The starting design is a nanobody set against a mostly helical patch of the flagellar protein FliJ from Leptospirillum ferriphilum. All the structures and binding effects here are computed predictions, and none has been measured.

Target sequence: MDGARLEALRKFRLWQQKKAEEGLAQSRQELDMARKRLSDAITGREHGLDALEQEPDSLAWKELCYDYLACQEQRMTDALRQLSASEDVFRDQHRHWMDARNEVEKMDVLIEKDRKIRSGIASYREERRMEDLHSRNAGQGKHT

Starting nanobody: EVQLVESGGGLVQAGGSLRLSCVASGIFLRSAFLAWYRQPPGNERDWVATIANTRSGEADSVKGRFTVSRDNAKNTLYLQMNSLEPEDTATYYCWDVNRRIWGQGTLVTVSS

The predicted pose of the binder on its target:
């Protein structure tokens, strides 16, 4: 695979990595949102329990608190399901991103190997040029 | 920052009606536990009415006369007050149970 093909493939792998990064970031955002929903539901339940004592002689107030608490418990159940699903998606996206990153790293290794080969050829050619120049200046450029 | 802003108070004659509004900012009203309280002059704050997720309720003193509702799209809690009596004279407050935050209040004066 020549140097031009290596650079083109590297650009493609970088594009793949960028797309994987976008997917991972979106899945991370969804995971964070799921975590916040669960935290909010837990806090709401705690405050609903505390509120039961605010109007201790009112049956109507207590019934409203229990209605609120039931909704918070349902929100907790739903949030746990969403969290589990978001964790699965995040795990898959993280694996996908790691694979894409590894492919770019492979290309970087191949390109560095190619650069070293080219640099070594250039150094060899320069050494031969200097040897030819040195021999010619010393009157040895036309040996037999 | 969370804020509750009440409006709609004023002077009304006995037997009249008013609708109070509580506009919430910084929170989603749909998931909030909000209550209306009132403080008559020189007295403590008393519970008036509450809407929870699926139910609403009122204190016995206002049952049948006051109705609480909300508009989630406008993030606004309402208190419809009918058949007002001079004893309903008070500053009316919106209160967020979860965050323990009061609004500034809106004064309702009911004259004979």
């Amino acid at each position: 695979m020549d140097g031009a093909r290596l650079e083109a493939l590297r650009k493609f792998r970088l594009w793949q990595q960028k797309k994987a990064e976008e997917g991972l970031a979106q899945s991370r955002q969804e995971l964070d949102m799921a975590r916040k929903r669960l935290s909010d539901a837990i806090t709401g339940r705690e405050h609903g329990l505390d509120a039961l004592e605010q109007e201790p002689d009112s049956l109507a107030w207590k019934e409203l608190c229990y209605d609120y608490l039931a909704c918070q418990e349902q929100r907790m159940t739903d949030a746990l399901r969403q969290l589990s699903a978001s964790e699965d998606v995040f795990r898959d996206q993280h694996r996908h991103w790691m694979d894409a990153r590894n492919e770019v790293e492979k290309m970087d290794v191949l390109i560095e190997k190619d650069r070293k080969i080219r640099s070594g050829i250039a150094s060899y050619r320069e050494e031969r040029r200097m040897e030819d120049l040195h021999s010619r200046n010393a009157g040895q450029g036309k040996h037999t | 920052e969370v804020q509750l802003v009440e409006s709609g108070g004023g002077l009304v004659q006995a037997g009249g009606s008013l609708r109070l509004s509580c506009v919430a900012s910084g929170i989603f009203l749909r998931s909030a536990f909000l209550a209306w309280y009132r403080q008559p002059p020189g007295n403590e704050r008393d519970w008036v009415a509450t809407i929870a997720n699926t139910r609403s309720g009122e204190a016995d003193s206002v049952k049948g006369r006051f109705t609480v509702s909300r508009d989630n799209a406008k993030n606004t809690l309402y208190l419809q007050m009918n058949s007002l009596e001079p004893e309903d004279t008070a500053t009316y407050y919106c209160w967020d149970v979860n965050r323990r935050i009061w609004g500034q209040g809106t004064l309702v004066t009911v004259s004979s």

Residues are numbered sequentially along each chain, without an antibody numbering scheme. The binder's CDR1 rests on target W61, C65 and Y68, its CDR2 runs along target E63, L64 and D67, and its CDR3 reaches target H47, D50 and Y68. The framework joins in too, with binder Y37 hydrogen bonding to target Q54 and E55, and binder W47 lying against target E55, A60, W61 and L64. Each mutant is built on and compared with the reference, the best design up to that point.

Binder F33 in CDR1 packs against target C65 and Y68, while A52 in CDR2 only grazes target L64, D67 and Y68. Would F33→T with A52→L count as an affinity-maturing change? No, predicted affinity erodes sharply. The mutant has no reliable pose. Losing an aromatic ring could hurt, as could crowding from leucine, but the pair cannot separate these effects.

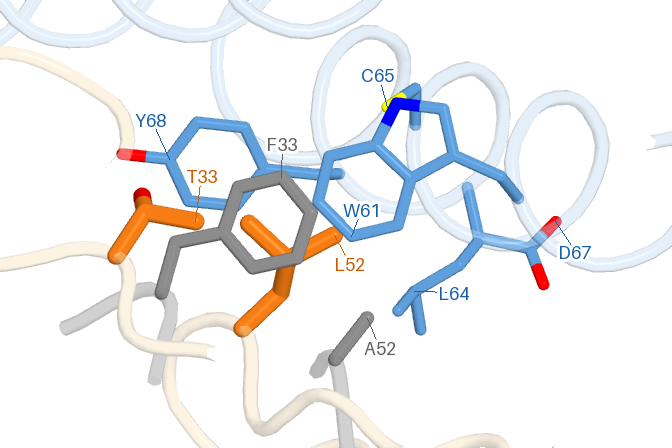
A52→L and F33→T near target W61, L64, C65, D67 and Y68, with old side chains gray, new ones orange and target residues blue. Throughout, dashed lines are the polar contacts of just the one model drawn; only those that persist from model to model count as bonds in the text.

In CDR2, binder T54 hydrogen bonds to target D67, partly through the backbone. Which direction does predicted binding move with T54→N? Nowhere; it stays about flat. The asparagine holds no steady contact, but binder R55 gains a salt bridge to D67 amid other small rearrangements, which may compensate. The reference keeps T54.

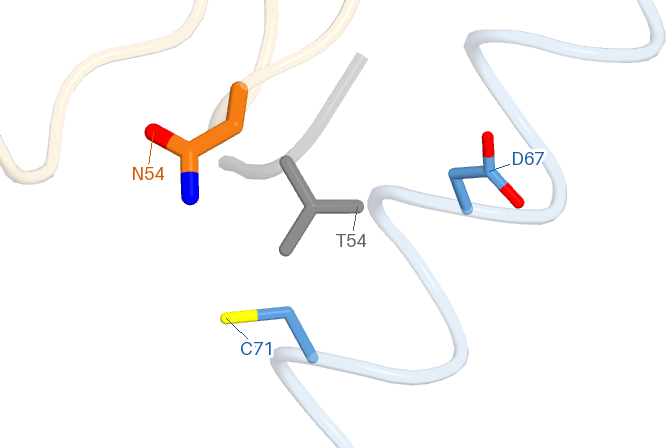
T54→N with target D67 and C71.

Binder W95 in CDR3 just brushes target Q54. True or false: with W95→F, the binder is no longer expected to bind as well as the reference? False; it does about as well. Phenylalanine makes the same glancing contact, so ring size seems to matter little in this pose, even though binder N53 loses its backbone hydrogen bond to target D67. W95 stays.

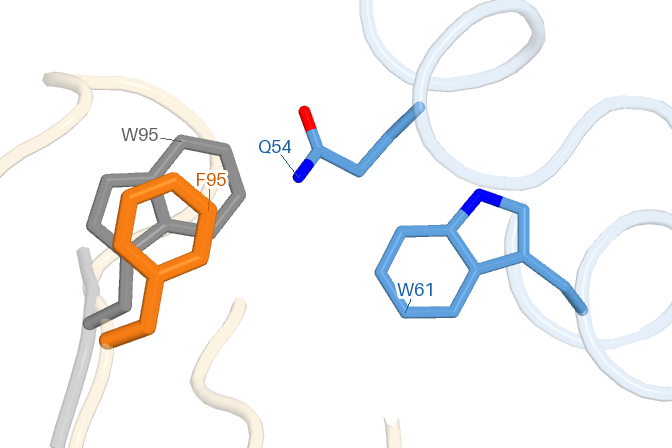
W95→F with target Q54 and W61.

Binder R55 in CDR2 forms a salt bridge with target E63 and leans on D67. Is there any predicted binding penalty from R55→L? None; it's a bonus, and this mutant becomes the reference. Leucine gives up the salt bridge, still packs on D67 and adds a backbone hydrogen bond to it. CDR3 also resettles: binder W95 and V97 hydrogen bond to target Q54, and V97 packs on target A51, while bonds from binder Y37 and N98 are lost. Exposed salt bridges are often worth little, and a compact nonpolar side chain may let the binder seat better.

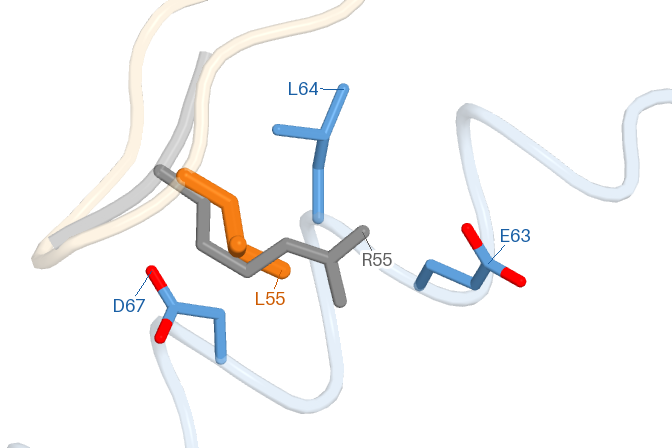
R55→L with target E63, L64 and D67.

Would F33→N, which replaces the binder ring lying on target C65 and Y68, mature affinity? No, it erodes predicted affinity severely, and no trustworthy pose emerges. With only one mutation present, the loss belongs to position 33. A small polar amide probably cannot cover the surface that phenylalanine does.

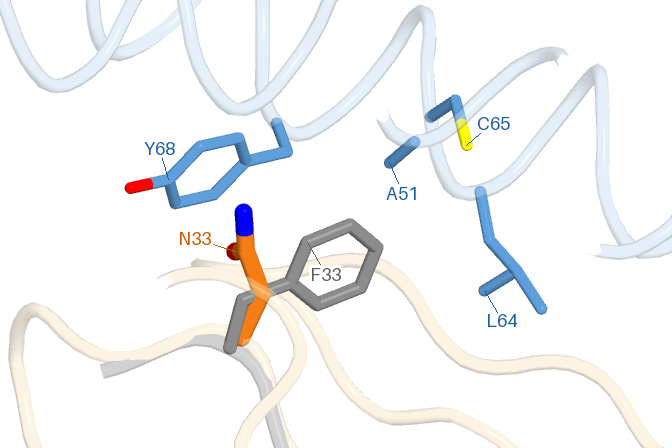
F33→N, laid onto the earlier design's pose, with target A51, L64, C65 and Y68.

Binder V97 in CDR3 sits against target A51 and W61 and makes a backbone hydrogen bond to Q54. Which way does modelled binding go with V97→N? Steeply downward, with no dependable pose. Asparagine is close to valine in size, so the likely problem is a polar group shedding water to face nonpolar neighbors.

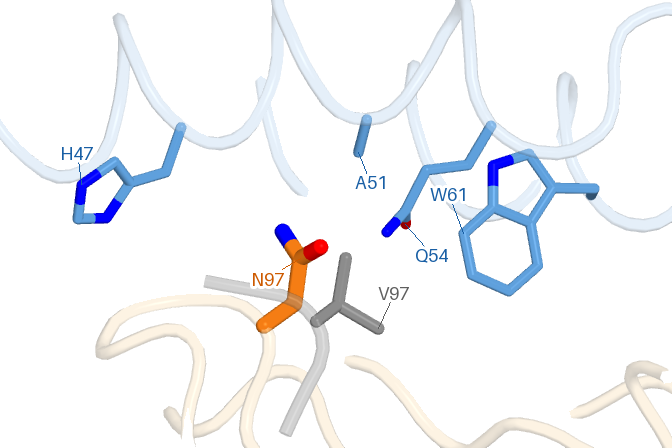
V97→N with target H47, A51, Q54 and W61.

F33→L puts an aliphatic side chain where the binder meets target C65 and Y68. True or false: predicted binding now falls short of the reference? True, and by a wide margin. The mutant cannot be placed with confidence. Being hydrophobic is apparently not enough here, which suggests that the ring's size and flat shape matter.

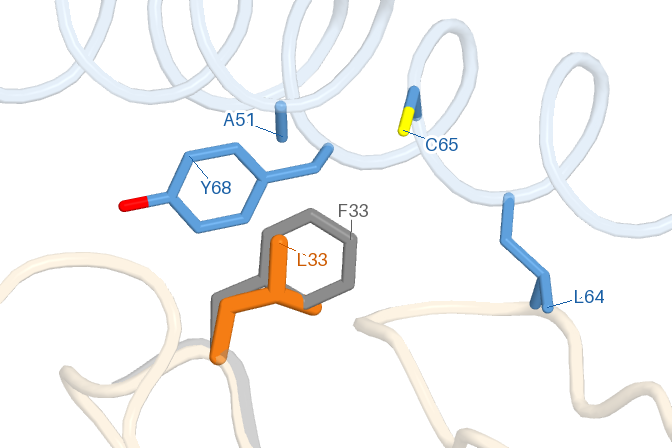
F33→L with target A51, L64, C65 and Y68.

Binder L55 packs on target D67 and makes a backbone hydrogen bond to it. Does L55→N carry a penalty? Yes, predicted binding is weaker. Asparagine hydrogen bonds to D67, but the packing and the backbone bond are gone. Like the original arginine, it offers a polar interaction that seems less useful than leucine's fit.

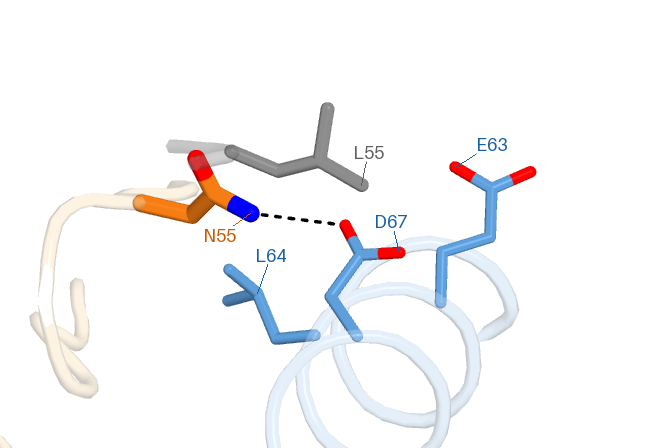
L55→N with target E63, L64 and D67.

Binder L55 rests on target D67, and binder V97 on target A51 and W61. Is L55→M plus V97→K an affinity-maturing combination? No, computed affinity drops heavily and the pose becomes uncertain. A charge in valine's nonpolar niche is a plausible cause, in line with V97→N, but methionine's share is unknown.

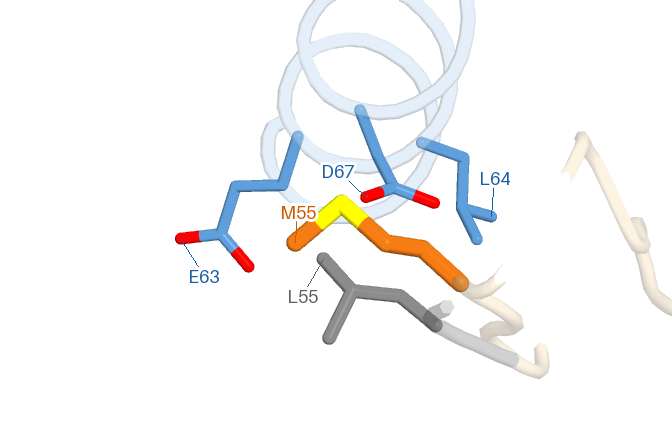
L55→M, laid onto the earlier design's pose, with target E63, L64 and D67.

In the current reference, binder R100 in CDR3 only skims target D50 and Q54. Where does predicted binding head with R100→Y? Far downward. Tyrosine packs on target H47, and binder N98 regains a backbone hydrogen bond there, but V97 loses its packing on target A51, and both W95 and V97 lose their hydrogen bonds to target Q54. The ring may draw the loop out of position, and it also removes a positive charge near the acidic D50.

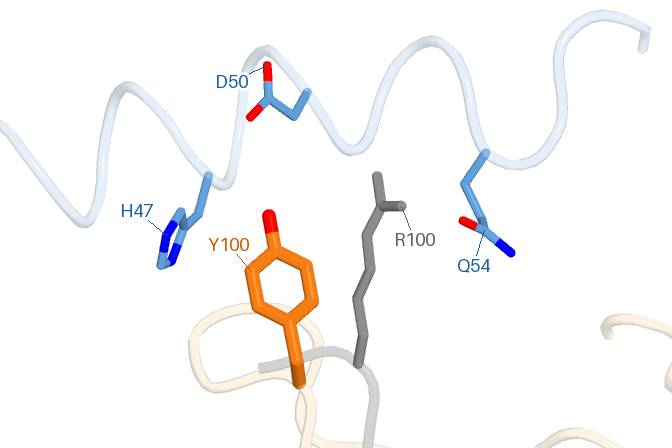
R100→Y with target H47, D50 and Q54.

Binder N53 in CDR2 lies against target D67 and C71, with a backbone hydrogen bond to D67. True or false: N53→R leaves the binder with weaker predicted binding? True, much weaker, and without a credible pose. Arginine might seem a natural partner for aspartate, but this spot may lack room for so long a side chain.

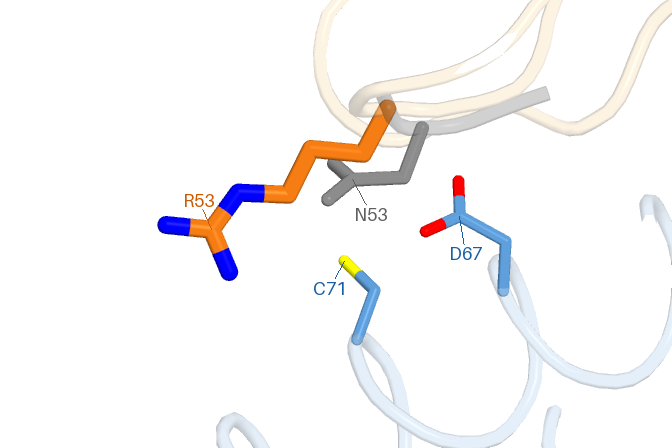
N53→R with target D67 and C71.

Binder A35 in CDR1 packs on target W61, and G57 in CDR2 lightly touches target L64. Any penalty from A35→V together with G57→A? Yes, a large one is predicted, and no pose is convincing. Both mutations add bulk. Valine could crowd the tryptophan, though this mutant alone cannot assign the blame.

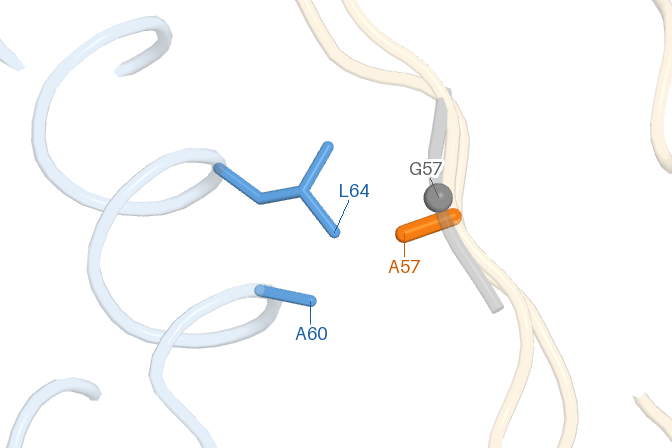
G57→A with target A60 and L64.

Binder A32 in CDR1 has no steady contact with the target. Would A32→S qualify as affinity-maturing? Yes, it improves predicted affinity and becomes the reference. Serine makes no steady contact either, but its neighbors gain some: binder S31 forms a backbone hydrogen bond to target H47, and F33 now packs on target H47 and G48. The effect looks indirect, perhaps a change in the loop's preferred shape.

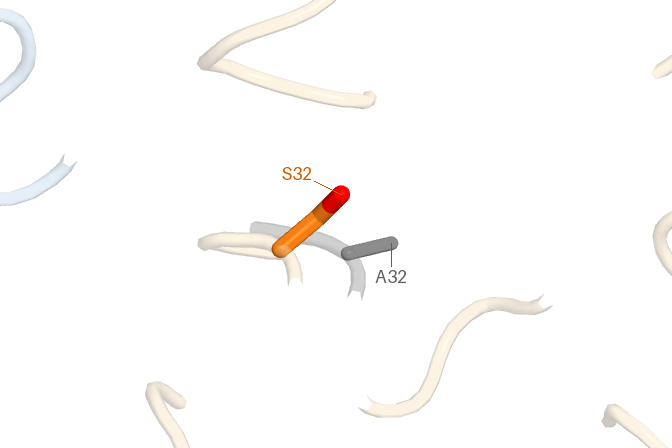
A32→S, with the old binder laid onto the new pose and no target residue close enough to draw.

Binder T50 in CDR2 nestles against target W61 and L64. Which direction does computed binding take with T50→F? Downward. Phenylalanine touches the same residues, and binder A35 and W47 even add contacts, but S31 loses its bond to target H47. The contacts don't fully explain the decline; the larger ring may nudge the binder out of place.

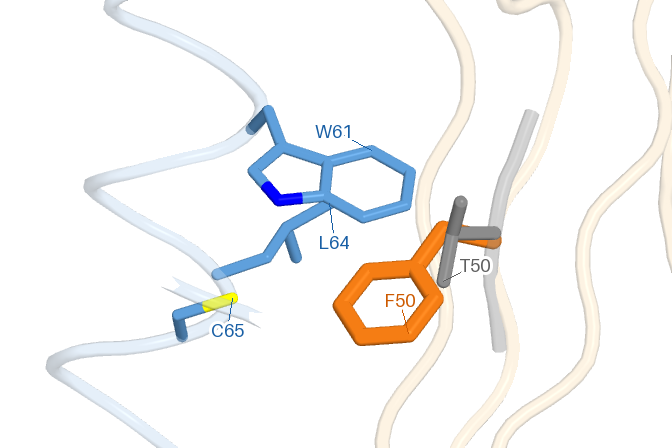
T50→F with target W61, L64 and C65.

Binder F33 now covers target H47, G48, A51 and Y68, and binder L55 packs on target D67 and Y68. True or false: with F33→S and L55→I, the binder is predicted to bind less well? True, far less well, with no reliable pose. The result fits the other replacements of F33, though isoleucine's part cannot be isolated.

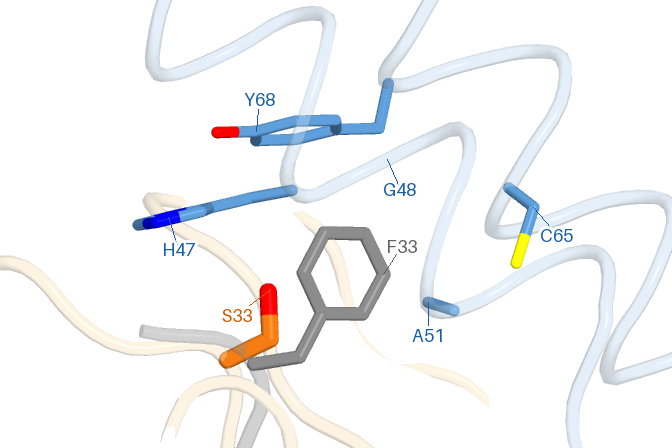
F33→S, laid onto the earlier design's pose, with target H47, G48, A51, C65 and Y68.

In this reference, binder R100 forms a salt bridge with target D50. Is a penalty predicted for R100→K? None, and no bonus either. Lysine keeps the salt bridge. Taken with the tyrosine result, this suggests that a flexible, positive side chain matters more than arginine itself. The reference retains R100.

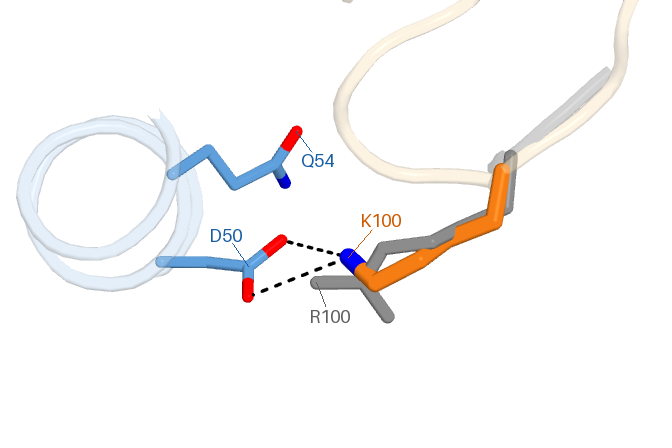
R100→K with target D50 and Q54.

Binder S31 in CDR1 makes a backbone hydrogen bond to target H47. Does S31→T mature affinity? No, predicted affinity stays about level, and S31 is kept. Threonine only grazes H47, so that bond appears to be dispensable.

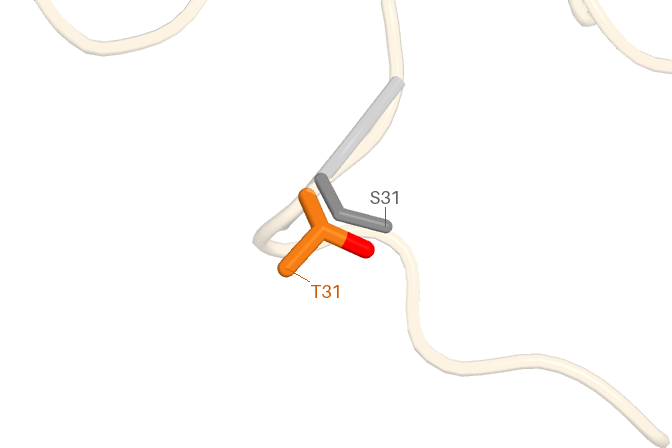
S31→T, with no target residue close enough to draw.

In CDR2, binder A52 packs on target Y68, while G57 has only a faint contact with target L64. Which way does predicted binding move with A52→V and G57→A? Upward, and both mutations are carried forward. Valine touches L64 as well as Y68, and alanine packs on target A60 and L64. These small additions plausibly fill gaps around L64, though neither can take the credit alone. G57→A is evidently tolerable in this setting, which casts more suspicion on A35→V in the earlier pair.

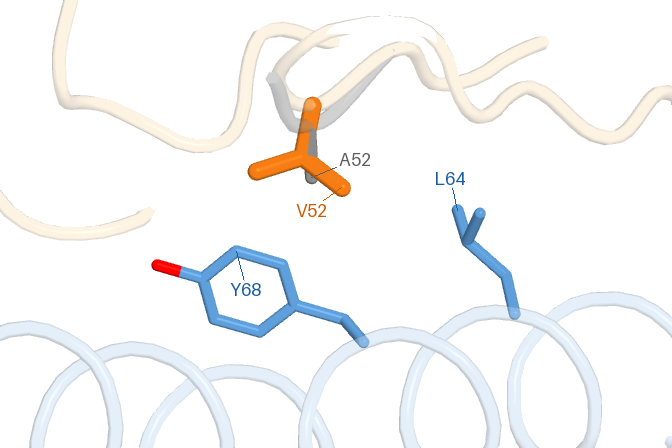
A52→V with target L64 and Y68.

That mutant is the best design overall, combining A32→S, A52→V, R55→L and G57→A. It is predicted to bind far better than the start, although its modelled interface is only moderately certain.

Final nanobody: EVQLVESGGGLVQAGGSLRLSCVASGIFLRSSFLAWYRQPPGNERDWVATIVNTLSAEADSVKGRFTVSRDNAKNTLYLQMNSLEPEDTATYYCWDVNRRIWGQGTLVTVSS

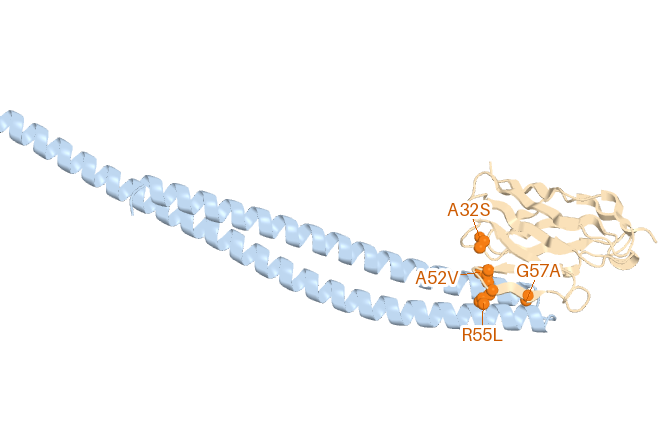
The whole final complex, with the target pale blue, the binder pale orange and side chains that differ from the start as orange spheres.

The predictions favor a binder that closely covers the target's nonpolar surface at A51, A60, W61, L64 and Y68. Binder F33 is the clearest requirement, since every mutant lacking its ring fares far worse. Binder V97 supplies a small hydrophobic side chain against target A51 and W61, and leucine is the preferred residue at binder 55, beside target D67 and Y68. Compact side chains suit the surface around target W61 and L64: binder A35 and T50, and the pair V52 and A57, flanked by framework W47.

Polar contacts complete the modelled interface. Binder W95 and V97 hydrogen bond to target Q54, binder Y37 to target E55, and binder N98 to target H47 and D50. Binder 100 does well with arginine or lysine facing D50, and serine is favored over alanine at binder 32, apparently for its effect on the loop. The predictions argue against replacing the ring at binder 33, putting polar side chains at 97 or asparagine at 55, and introducing bulky residues such as phenylalanine at 50, arginine at 53 or tyrosine at 100.